# Shaping a Minibinder for UmuD

The target is UmuD from Acetobacter, a protein of the error-prone SOS response to DNA damage. Its binding site combines exposed beta-strand edges, hydrophobic side chains and flanking loops.

Target sequence: MTTGYAGDRTTGFASPASDAIEGPIDLSEVLSLSKPNRYPVRVSGTSFSSRGVMNGDVLIADTVGAPASGRLVIASVSGQIILAELRNDHGRWLLISGDGSSQPLYVDPAKDVEIWGTVTALVRTEV

Starting 72-residue minibinder: QALKELMAAFKRYAEVRNSKDKKERRRAIRDLFRGMRRYPRAAEESDGEDEEAFYKLKQSMLEVFEVVLSRQ

Structure prediction before any mutation:
């Protein structure tokens, strides 16, 4: 049989996690944090609260995947790491702030504006 | 090796992240991003035994690597 069986039916949820009882649930594996292209980034601030991102959240960024319009991305602007919404504007990538606190910025590595990675997951430890 | 370069870049970033020297911060974050992009390729090719050290690096990143949303 091939690896990756999720179990033979929905009853009992004999999922990979229960089948591979190797110890406690490892959140780093669930969030794919062991992958070399996945990196955690902590959030400070509330400008993306309308998207459900809160102060203190941990975002998981993927540095290899292609960005897409509407996704949240981690970007570098003049040596500062920011969170932004990515939008395609007539074939160009535009970085949008979550609360309108900053002017939109076109992605341009020559001006120190570049996408680092795409947000793929959010972890919240304080409710 | 690529992981050692990434670890060095992260250490440098952690040292200068709050420096008033803007050029120093720019260089450090560029080096960090370069390492983060290069390491996945190197790890894939070697299928190396670096996973424990890389895991520890990611744990350290949770304490330092941060996005500030409502500020410059």
């Amino acid at each position: 049989m091939t690896t990756g069986y999720a179990g033979d039916r929905t009853t009992g949820f004999a999922s990979p996690a229960s089948d591979a009882i190797e110890g406690p649930i490892d959140l780093s594996e669930v969030l794919s944090l062991s992958k070399p292209n996945r990196y955690p980034v902590r959030v400070s601030g509330t400008s993306f609260s309308s998207r459900g991102v809160m102060n203190g959240d941990v975002l998981i960024a993927d540095t290899v995947g292609a960005p897409a319009s509407g996704r949240l991305v981690i970007a570098s602007v003049s040596g500062q790491i920011i969170l932004a919404e990515l939008r395609n504007d007539h074939g160009r990538w535009l970085l949008i702030s979550g609360d309108g606190s900053s002017q939109p910025l076109y992605v341009d590595p020559a001006k120190d504006v570049e996408i680092w990675g795409t947000v793929t997951a959010l972890v919240r430890t304080e409710v | 090796q690529a992981l050692k370069e990434l670890m060095a870049a992260f250490k440098r970033y952690a040292e200068v992240r709050n420096s008033k020297d803007k050029k120093e911060r720019r260089r450090a974050i560029r080096d960090l991003f370069r390492g983060m992009r290069r390491y996945p390729r190197a790890a894939e090719e070697s299928d190396g035994e670096d996973e424990e050290a890389f895991y520890k690096l990611k744990q350290s990143m949770l304490e330092v690597f941060e996005v500030v949303l409502s500020r410059q």

The binder's second helix lies across target Tyr39, Ile81 and Trp116, its third helix passes target Pro40, and a short strand pairs with target Arg42 and Ser44. All structures and effects described here come from computational prediction, not measurement. Each mutant is made from, and compared with, the parent sequence, meaning the best design so far. Substitutions are always in the binder.

## 1. Leu6 to Lys, Pro40 to Glu, Phe65 to Tyr

Leu6, in the first helix, grazes target Tyr39. Binder Pro40, in the second, meets target Pro36, Asn37 and Val64, while loop residue Phe65 covers target Val41, Ile81 and Trp116. The mutant is predicted to bind more weakly and is discarded. It cannot be placed reliably. Added polarity at hydrophobic contacts may be responsible, but no substitution can be singled out.

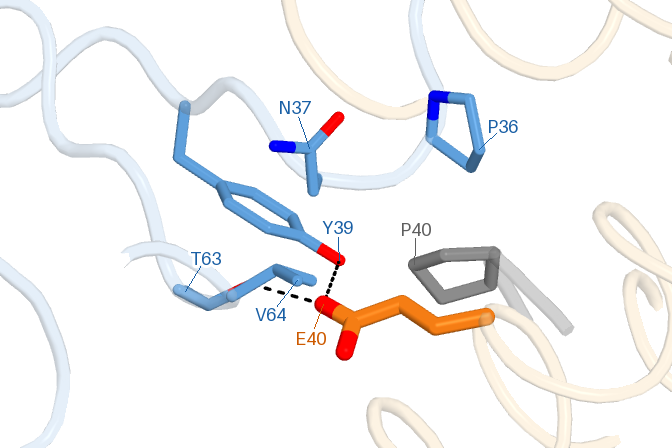
Pro40 to Glu near target Pro36, Asn37 and Val64, with the old side chain gray, the new one orange and target residues blue. Each close-up shows one of several predicted models, with close polar atoms joined by dashes; some don't hold up in repeat predictions, and the text doesn't count them.

## 2. Met36 to Leu

Met36, in the second helix, rests against target Tyr39 and Trp116. Predicted binding is essentially unchanged, so methionine stays. Leucine touches both rings, which probably suffices despite a lost hydrogen bond from the binder backbone to that tyrosine.

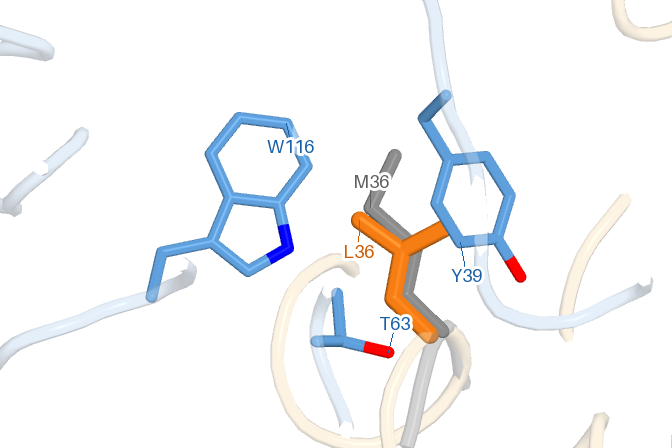
Met36 to Leu beside target Tyr39 and Trp116.

## 3. Phe65 to Met

Phe65 contacts target Val41, Ile81 and Trp116, and its backbone pairs with target Arg42. The mutant is predicted to bind about as tightly and is not adopted. Methionine retains only the Val41 contact and the pairing, but binder Tyr13 now reaches target Ile81, perhaps compensating.

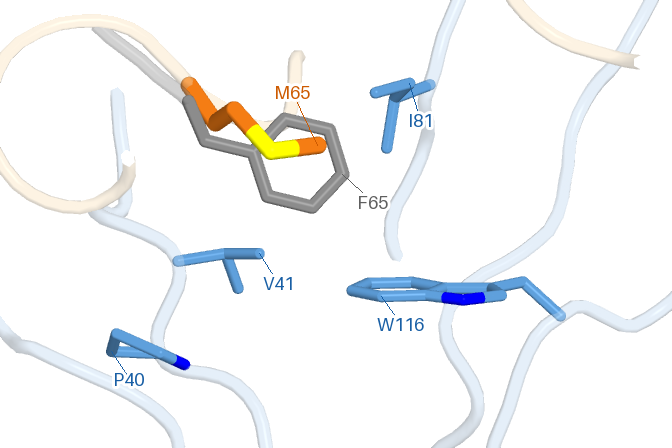
Phe65 to Met among target Val41, Ile81 and Trp116.

## 4. Val67 to Ala, Leu69 to Gly, Arg71 to Tyr

Val67, on the binder's strand, sits among target Val41, Ile74 and Ile81 to Leu83. In the following loop, Leu69 contacts a patch including target Val43 and Phe48, while Arg71 skims target Ser44. This mutant is predicted to bind more tightly and becomes the parent sequence.

Tyr71 settles against target Val77, Ile82 and Leu105 and hydrogen-bonds to the backbone of target Leu95. Binder Val68 now pairs with target Leu83, and binder Ser70 bonds to target Ser101. The smaller residues give up packing but may let the tail lie differently, although credit belongs to the set.

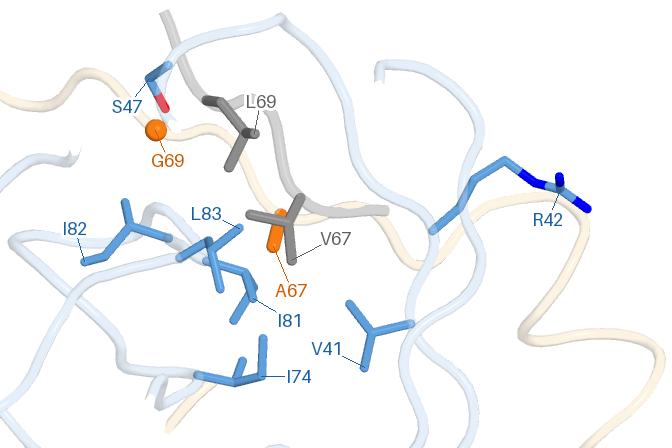
Val67 to Ala and Leu69 to Gly near target Val41, Ser47 and Leu83.

## 5. Lys58 to Ile, Ser70 to Ile

Lys58, in the third helix, hydrogen-bonds to the target backbone at Leu33, Lys35 and Arg38, and Ser70 bonds to target Ser101. Weaker binding is predicted, and the parent sequence stands. Ile58 still touches target Pro40, but neither isoleucine side chain can hydrogen-bond, which likely explains the decline.

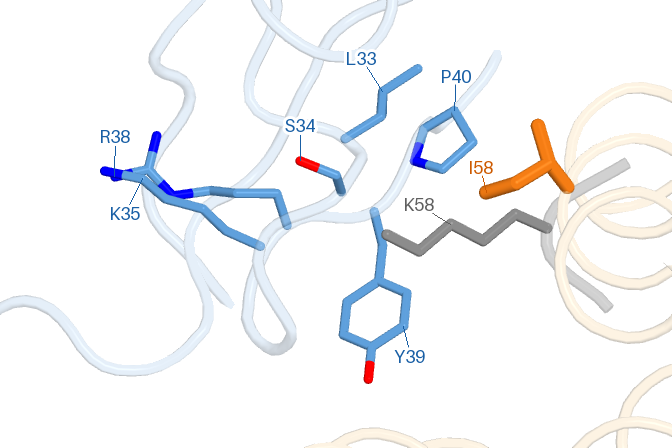
Lys58 to Ile beside target Leu33, Lys35, Arg38 and Pro40.

## 6. Lys58 to Asp

Here the lysine that bonds to the target backbone is replaced alone. The mutant is predicted to bind far more weakly and is rejected. No dependable arrangement emerges. Backbone carbonyl oxygens welcome a positive hydrogen-bond donor, so a short, negative aspartate is presumably a poor partner.

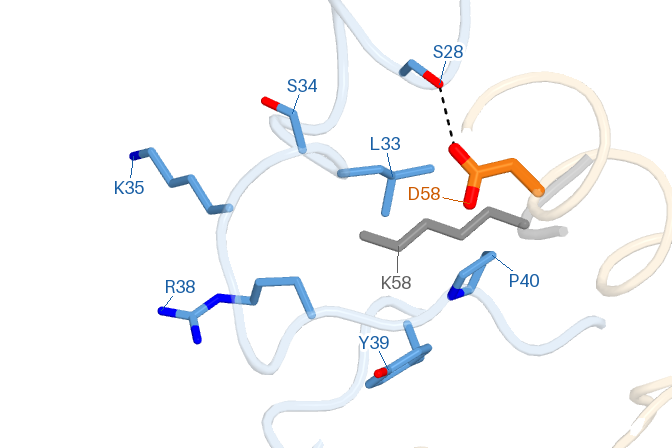
Lys58 to Asp with target Leu33, Lys35 and Arg38.

## 7. Pro40 to Ala, Ala67 to Val, Tyr71 to Arg

Binder Pro40 touches target Pro36, Asn37 and Val64; Ala67 lies along target Ile81 to Leu83; and Tyr71 meets target Val77, Ile82 and Leu105. The combination is predicted to bind more weakly and is dropped. Ala40 keeps only target Asn37, Val67 broadens its contacts, and Arg71 merely brushes target Ser102. Losing the tyrosine's interactions is a plausible cause, though it is not isolated.

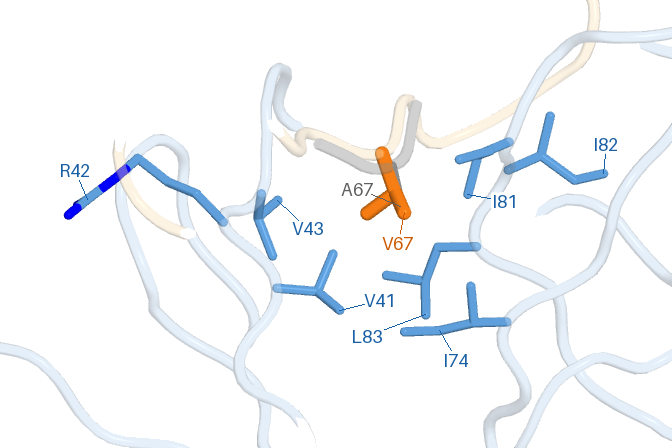
Ala67 to Val among target Val41, Val43, Ile74 and Ile81.

## 8. Tyr13 to Gln, Arg25 to Asn, Arg37 to His

Tyr13, in the first helix, contacts target Ile81. In the second, Arg25 lightly touches target Ser78 and Gly79, and Arg37 grazes target Thr63 and Trp116. Predicted binding is much weaker, so none is kept. With no trustworthy model of the complex, the cause remains unresolved.

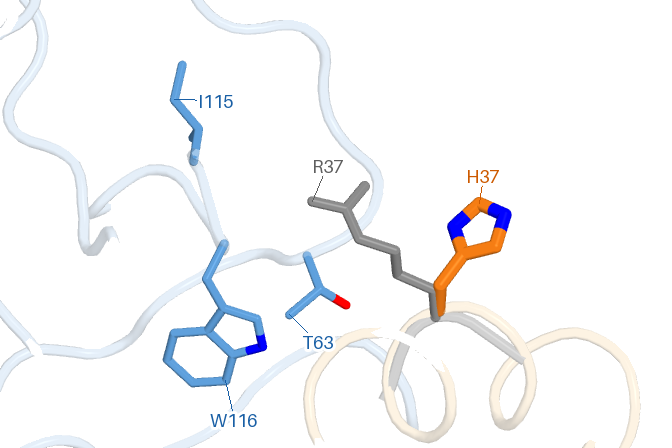
Arg37 to His near target Thr63, Ile115 and Trp116.

## 9. Phe65 to Met

Phe65 still covers target Val41, Ile81 and Trp116, but now precedes the tail acquired in mutant 4. This time the mutant is predicted to bind more tightly, and Met65 enters the parent sequence. Its partners match those of phenylalanine, so contacts alone do not explain the gain. A flexible side chain may suit the altered tail better than it suited the original in mutant 3.

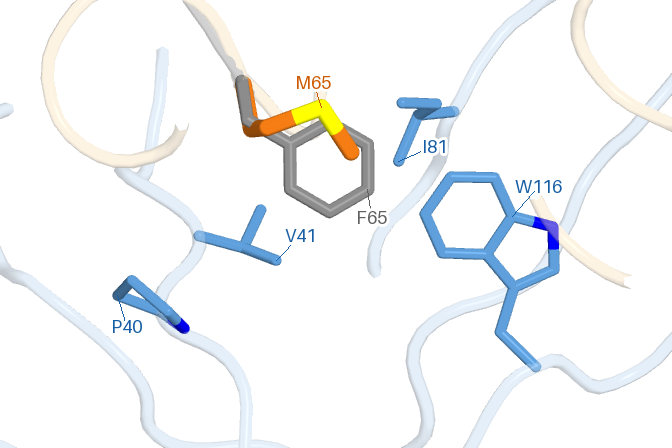
Phe65 to Met beside target Val41, Ile81 and Trp116.

## 10. Ala67 to Leu, Gly69 to Ser

Ala67 pairs with the target backbone at Arg42 and Ser44, while Gly69 makes only glancing contacts. The pair is predicted to bind far more weakly and is discarded. Leucine reaches additional hydrophobic residues, yet binder Met65, Val68 and Ser70 lose their hydrogen bonds to target Arg42, Leu83 and Ser101, respectively. The added bulk probably displaces the strand's flanks.

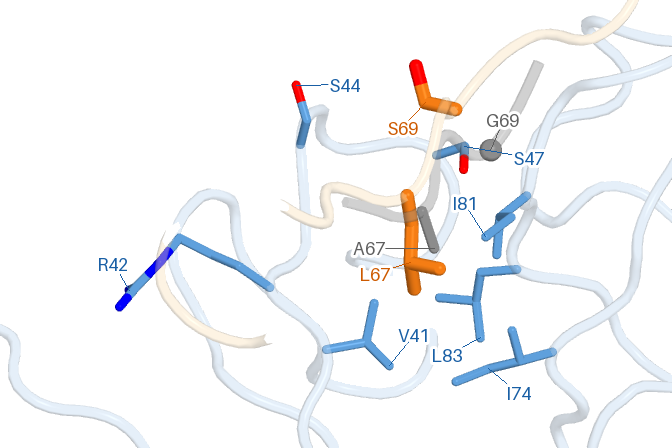
Ala67 to Leu and Gly69 to Ser near target Arg42, Ser44 and Leu83.

## 11. Pro40 to Ala

Binder Pro40 sits against target Pro36, Asn37 and Val64. Predicted binding hardly changes, and proline remains. Alanine touches only Asn37 of these, while binder Phe33 gains target Ser76. Alanine's preference for helices may offset the smaller contact.

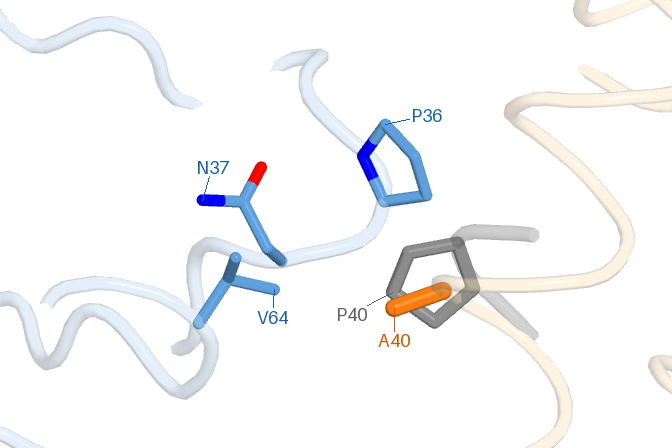
Pro40 to Ala beside target Pro36, Asn37 and Val64.

## 12. Met36 to Leu, Pro40 to Ala

Met36 contacts target Tyr39 and Trp116, one helical turn from where binder Pro40 meets the loop containing target Pro36. Together the substitutions give a mutant predicted to bind far more tightly, and both join the parent sequence.

Leu36 keeps only target Tyr39, and Ala40 only target Asn37. The gains lie earlier in the helix: binder Lys22 meets target Ser78, binder Arg25 bonds to the backbone of target Gly79, and binder Arg30 reaches target Trp116. The helix may have reseated. Each substitution was neutral alone, although Leu36 was tested on an earlier parent sequence, so the benefit appears to depend on context.

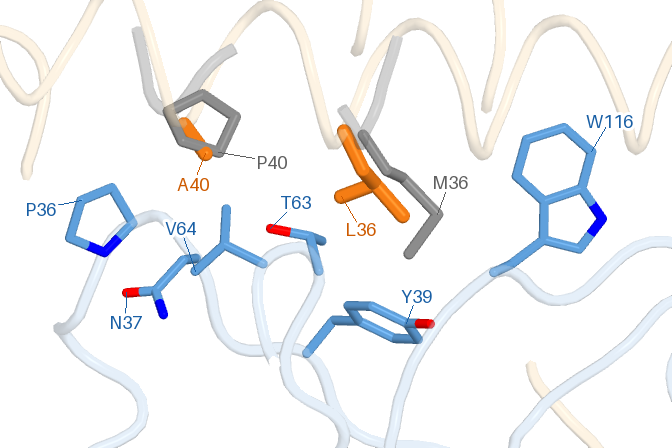
Met36 to Leu and Pro40 to Ala near target Asn37, Tyr39 and Trp116.

## 13. Lys58 to Ile, Ser70 to Ile, Tyr71 to Phe

Each original side chain hydrogen-bonds to the target: Lys58 around target Lys35, Ser70 to target Ser101, and Tyr71 to target Leu95. Much weaker binding is predicted, and the mutant is set aside. Its placement is uncertain, but removing these polar groups is the likely cause. The parent sequence has changed since mutant 5, so the steeper loss cannot be assigned to Phe71 alone.

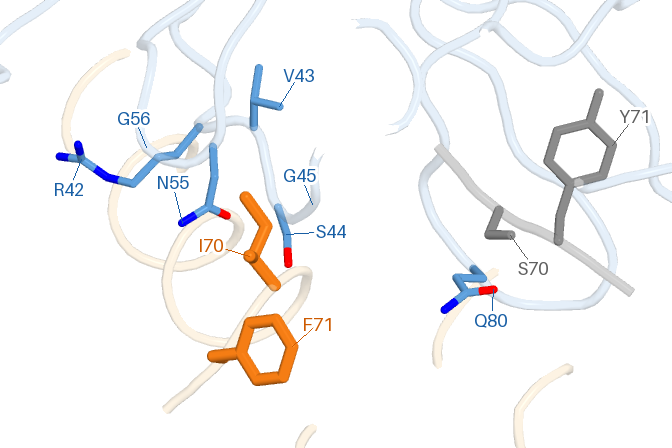
Ser70 to Ile and Tyr71 to Phe, overlaid on the earlier design's pose, with target Arg42, Ser44 and Gln80.

## 14. Ile29 to Thr

Ile29, in the second helix, nestles against target Gly79, Gln80 and Ile81. With threonine, the binder is predicted to bind far more weakly, so isoleucine stays. Thr29 bonds to the Gly79 backbone but loses the other partners, while binder Lys22 and Arg25 release the same target loop. The new bond apparently cannot repay these losses.

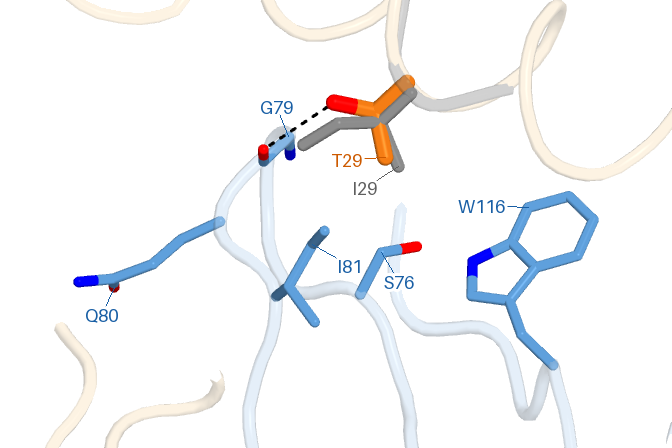
Ile29 to Thr beside target Gly79, Gln80 and Ile81.

## 15. Asn18 to His, Arg26 to Val, Phe33 to Arg

Loop residue Asn18 has no persistent target partner. In the second helix, Arg26 forms a salt bridge with target Asp112, and Phe33 sits among target Tyr39, Ile74, Ile81 and Trp116. The mutant is predicted to bind more weakly and is not retained. Val26 cannot form the bridge, and Arg33 makes one with target Glu114 while leaving most of the hydrophobic cluster. Either loss could outweigh the new charge pair.

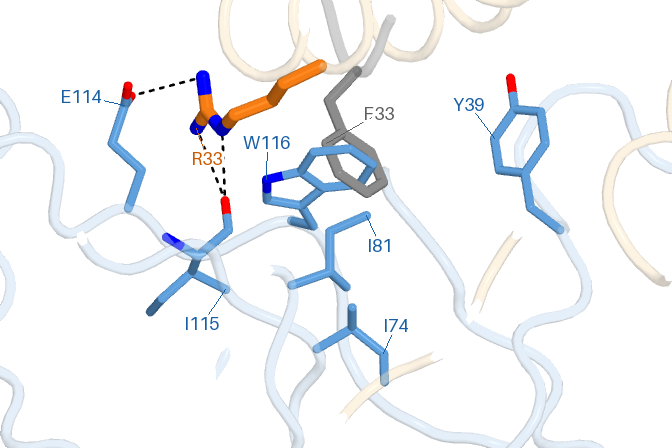
Phe33 to Arg among target Tyr39, Ile74, Glu114 and Trp116.

## 16. Arg17 to Lys, Ile29 to Thr, Arg30 to Lys

Arg17, in the first helix, makes no lasting contact; Ile29 lies against target Gly79 to Ile81; and Arg30 leans on target Trp116. Predicted binding is far weaker, leaving the parent sequence unchanged. Lys30 forms a salt bridge with target Asp112, but the loop contacts lost in mutant 14 vanish again, implicating threonine.

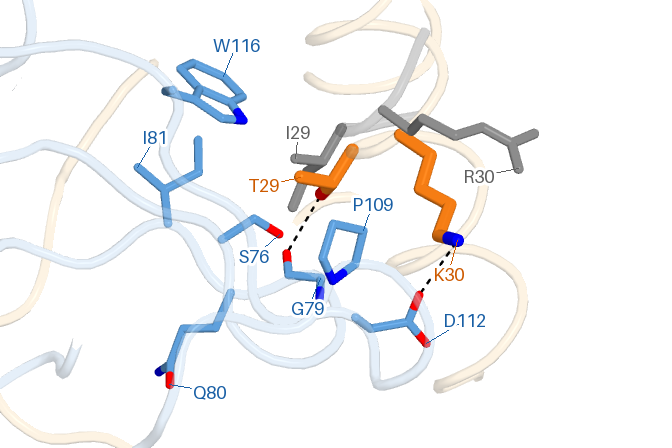
Ile29 to Thr and Arg30 to Lys near target Gly79, Asp112 and Trp116.

## 17. Arg25 to Leu

Arg25 touches target Gly79 and hydrogen-bonds to its backbone. The leucine mutant is predicted to bind much more weakly and is rejected. Leucine preserves the touch but not the bond, and binder Lys22 and Phe33 lose target Ser78 and Ile74, respectively. Arginine probably tethers this end of the helix.

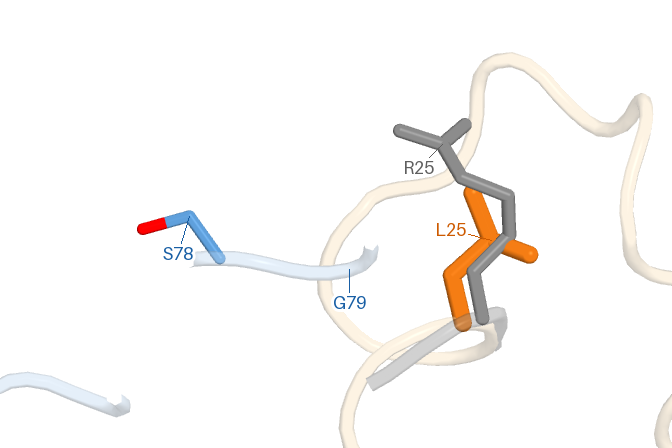
Arg25 to Leu beside target Ser78 and Gly79.

## 18. Ile29 to Thr, Arg30 to Lys

Ile29 contacts target Gly79 to Ile81, and Arg30 contacts target Trp116. This mutant is also predicted to bind far more weakly and is discarded. Thr29 bonds to target Gly79 and reaches target Trp116, while Lys30 only skims target Glu114. Binder Lys22 again loses its contact and Arg25 its hydrogen bond, suggesting that threonine is the common cause.

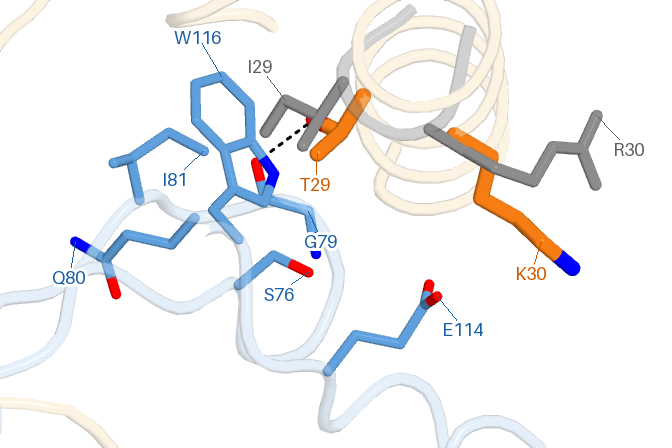
Ile29 to Thr and Arg30 to Lys near target Gly79, Glu114 and Trp116.

## What UmuD wants from a binder

The best design is mutant 12, predicted to bind far more tightly than the start. It carries Leu36, Ala40, Met65, Ala67, Gly69 and Tyr71.

Final sequence: QALKELMAAFKRYAEVRNSKDKKERRRAIRDLFRGLRRYARAAEESDGEDEEAFYKLKQSMLEVMEAVGSYQ

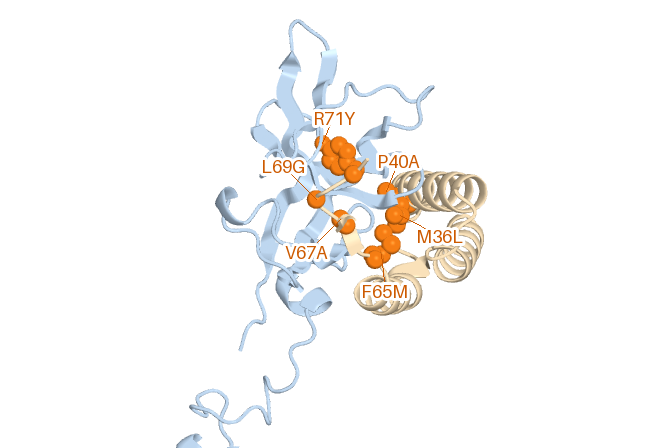
The final complex, with the target pale blue, the binder pale orange and substituted side chains as orange spheres.

Along the binder's second helix, the predictions favor hydrophobic Ile29 and Phe33 facing the surface around target Ile81, with Leu36 and Ala40 adopted together. They also favor long, positive hydrogen-bond donors at binder positions 25 and 58, where the target exposes its backbone.

Around the binder's strand, they favor flexible Met65, small residues at 67 and 69, a hydroxyl at 70 and tyrosine at 71, although the evidence for positions 67 to 71 comes from grouped substitutions. They disfavor threonine at 29, loss of the donors at 25 and 58, and added bulk at 67 and 69 together. On this target, extra hydrophobic contact appears to be poor compensation for broken backbone hydrogen bonds.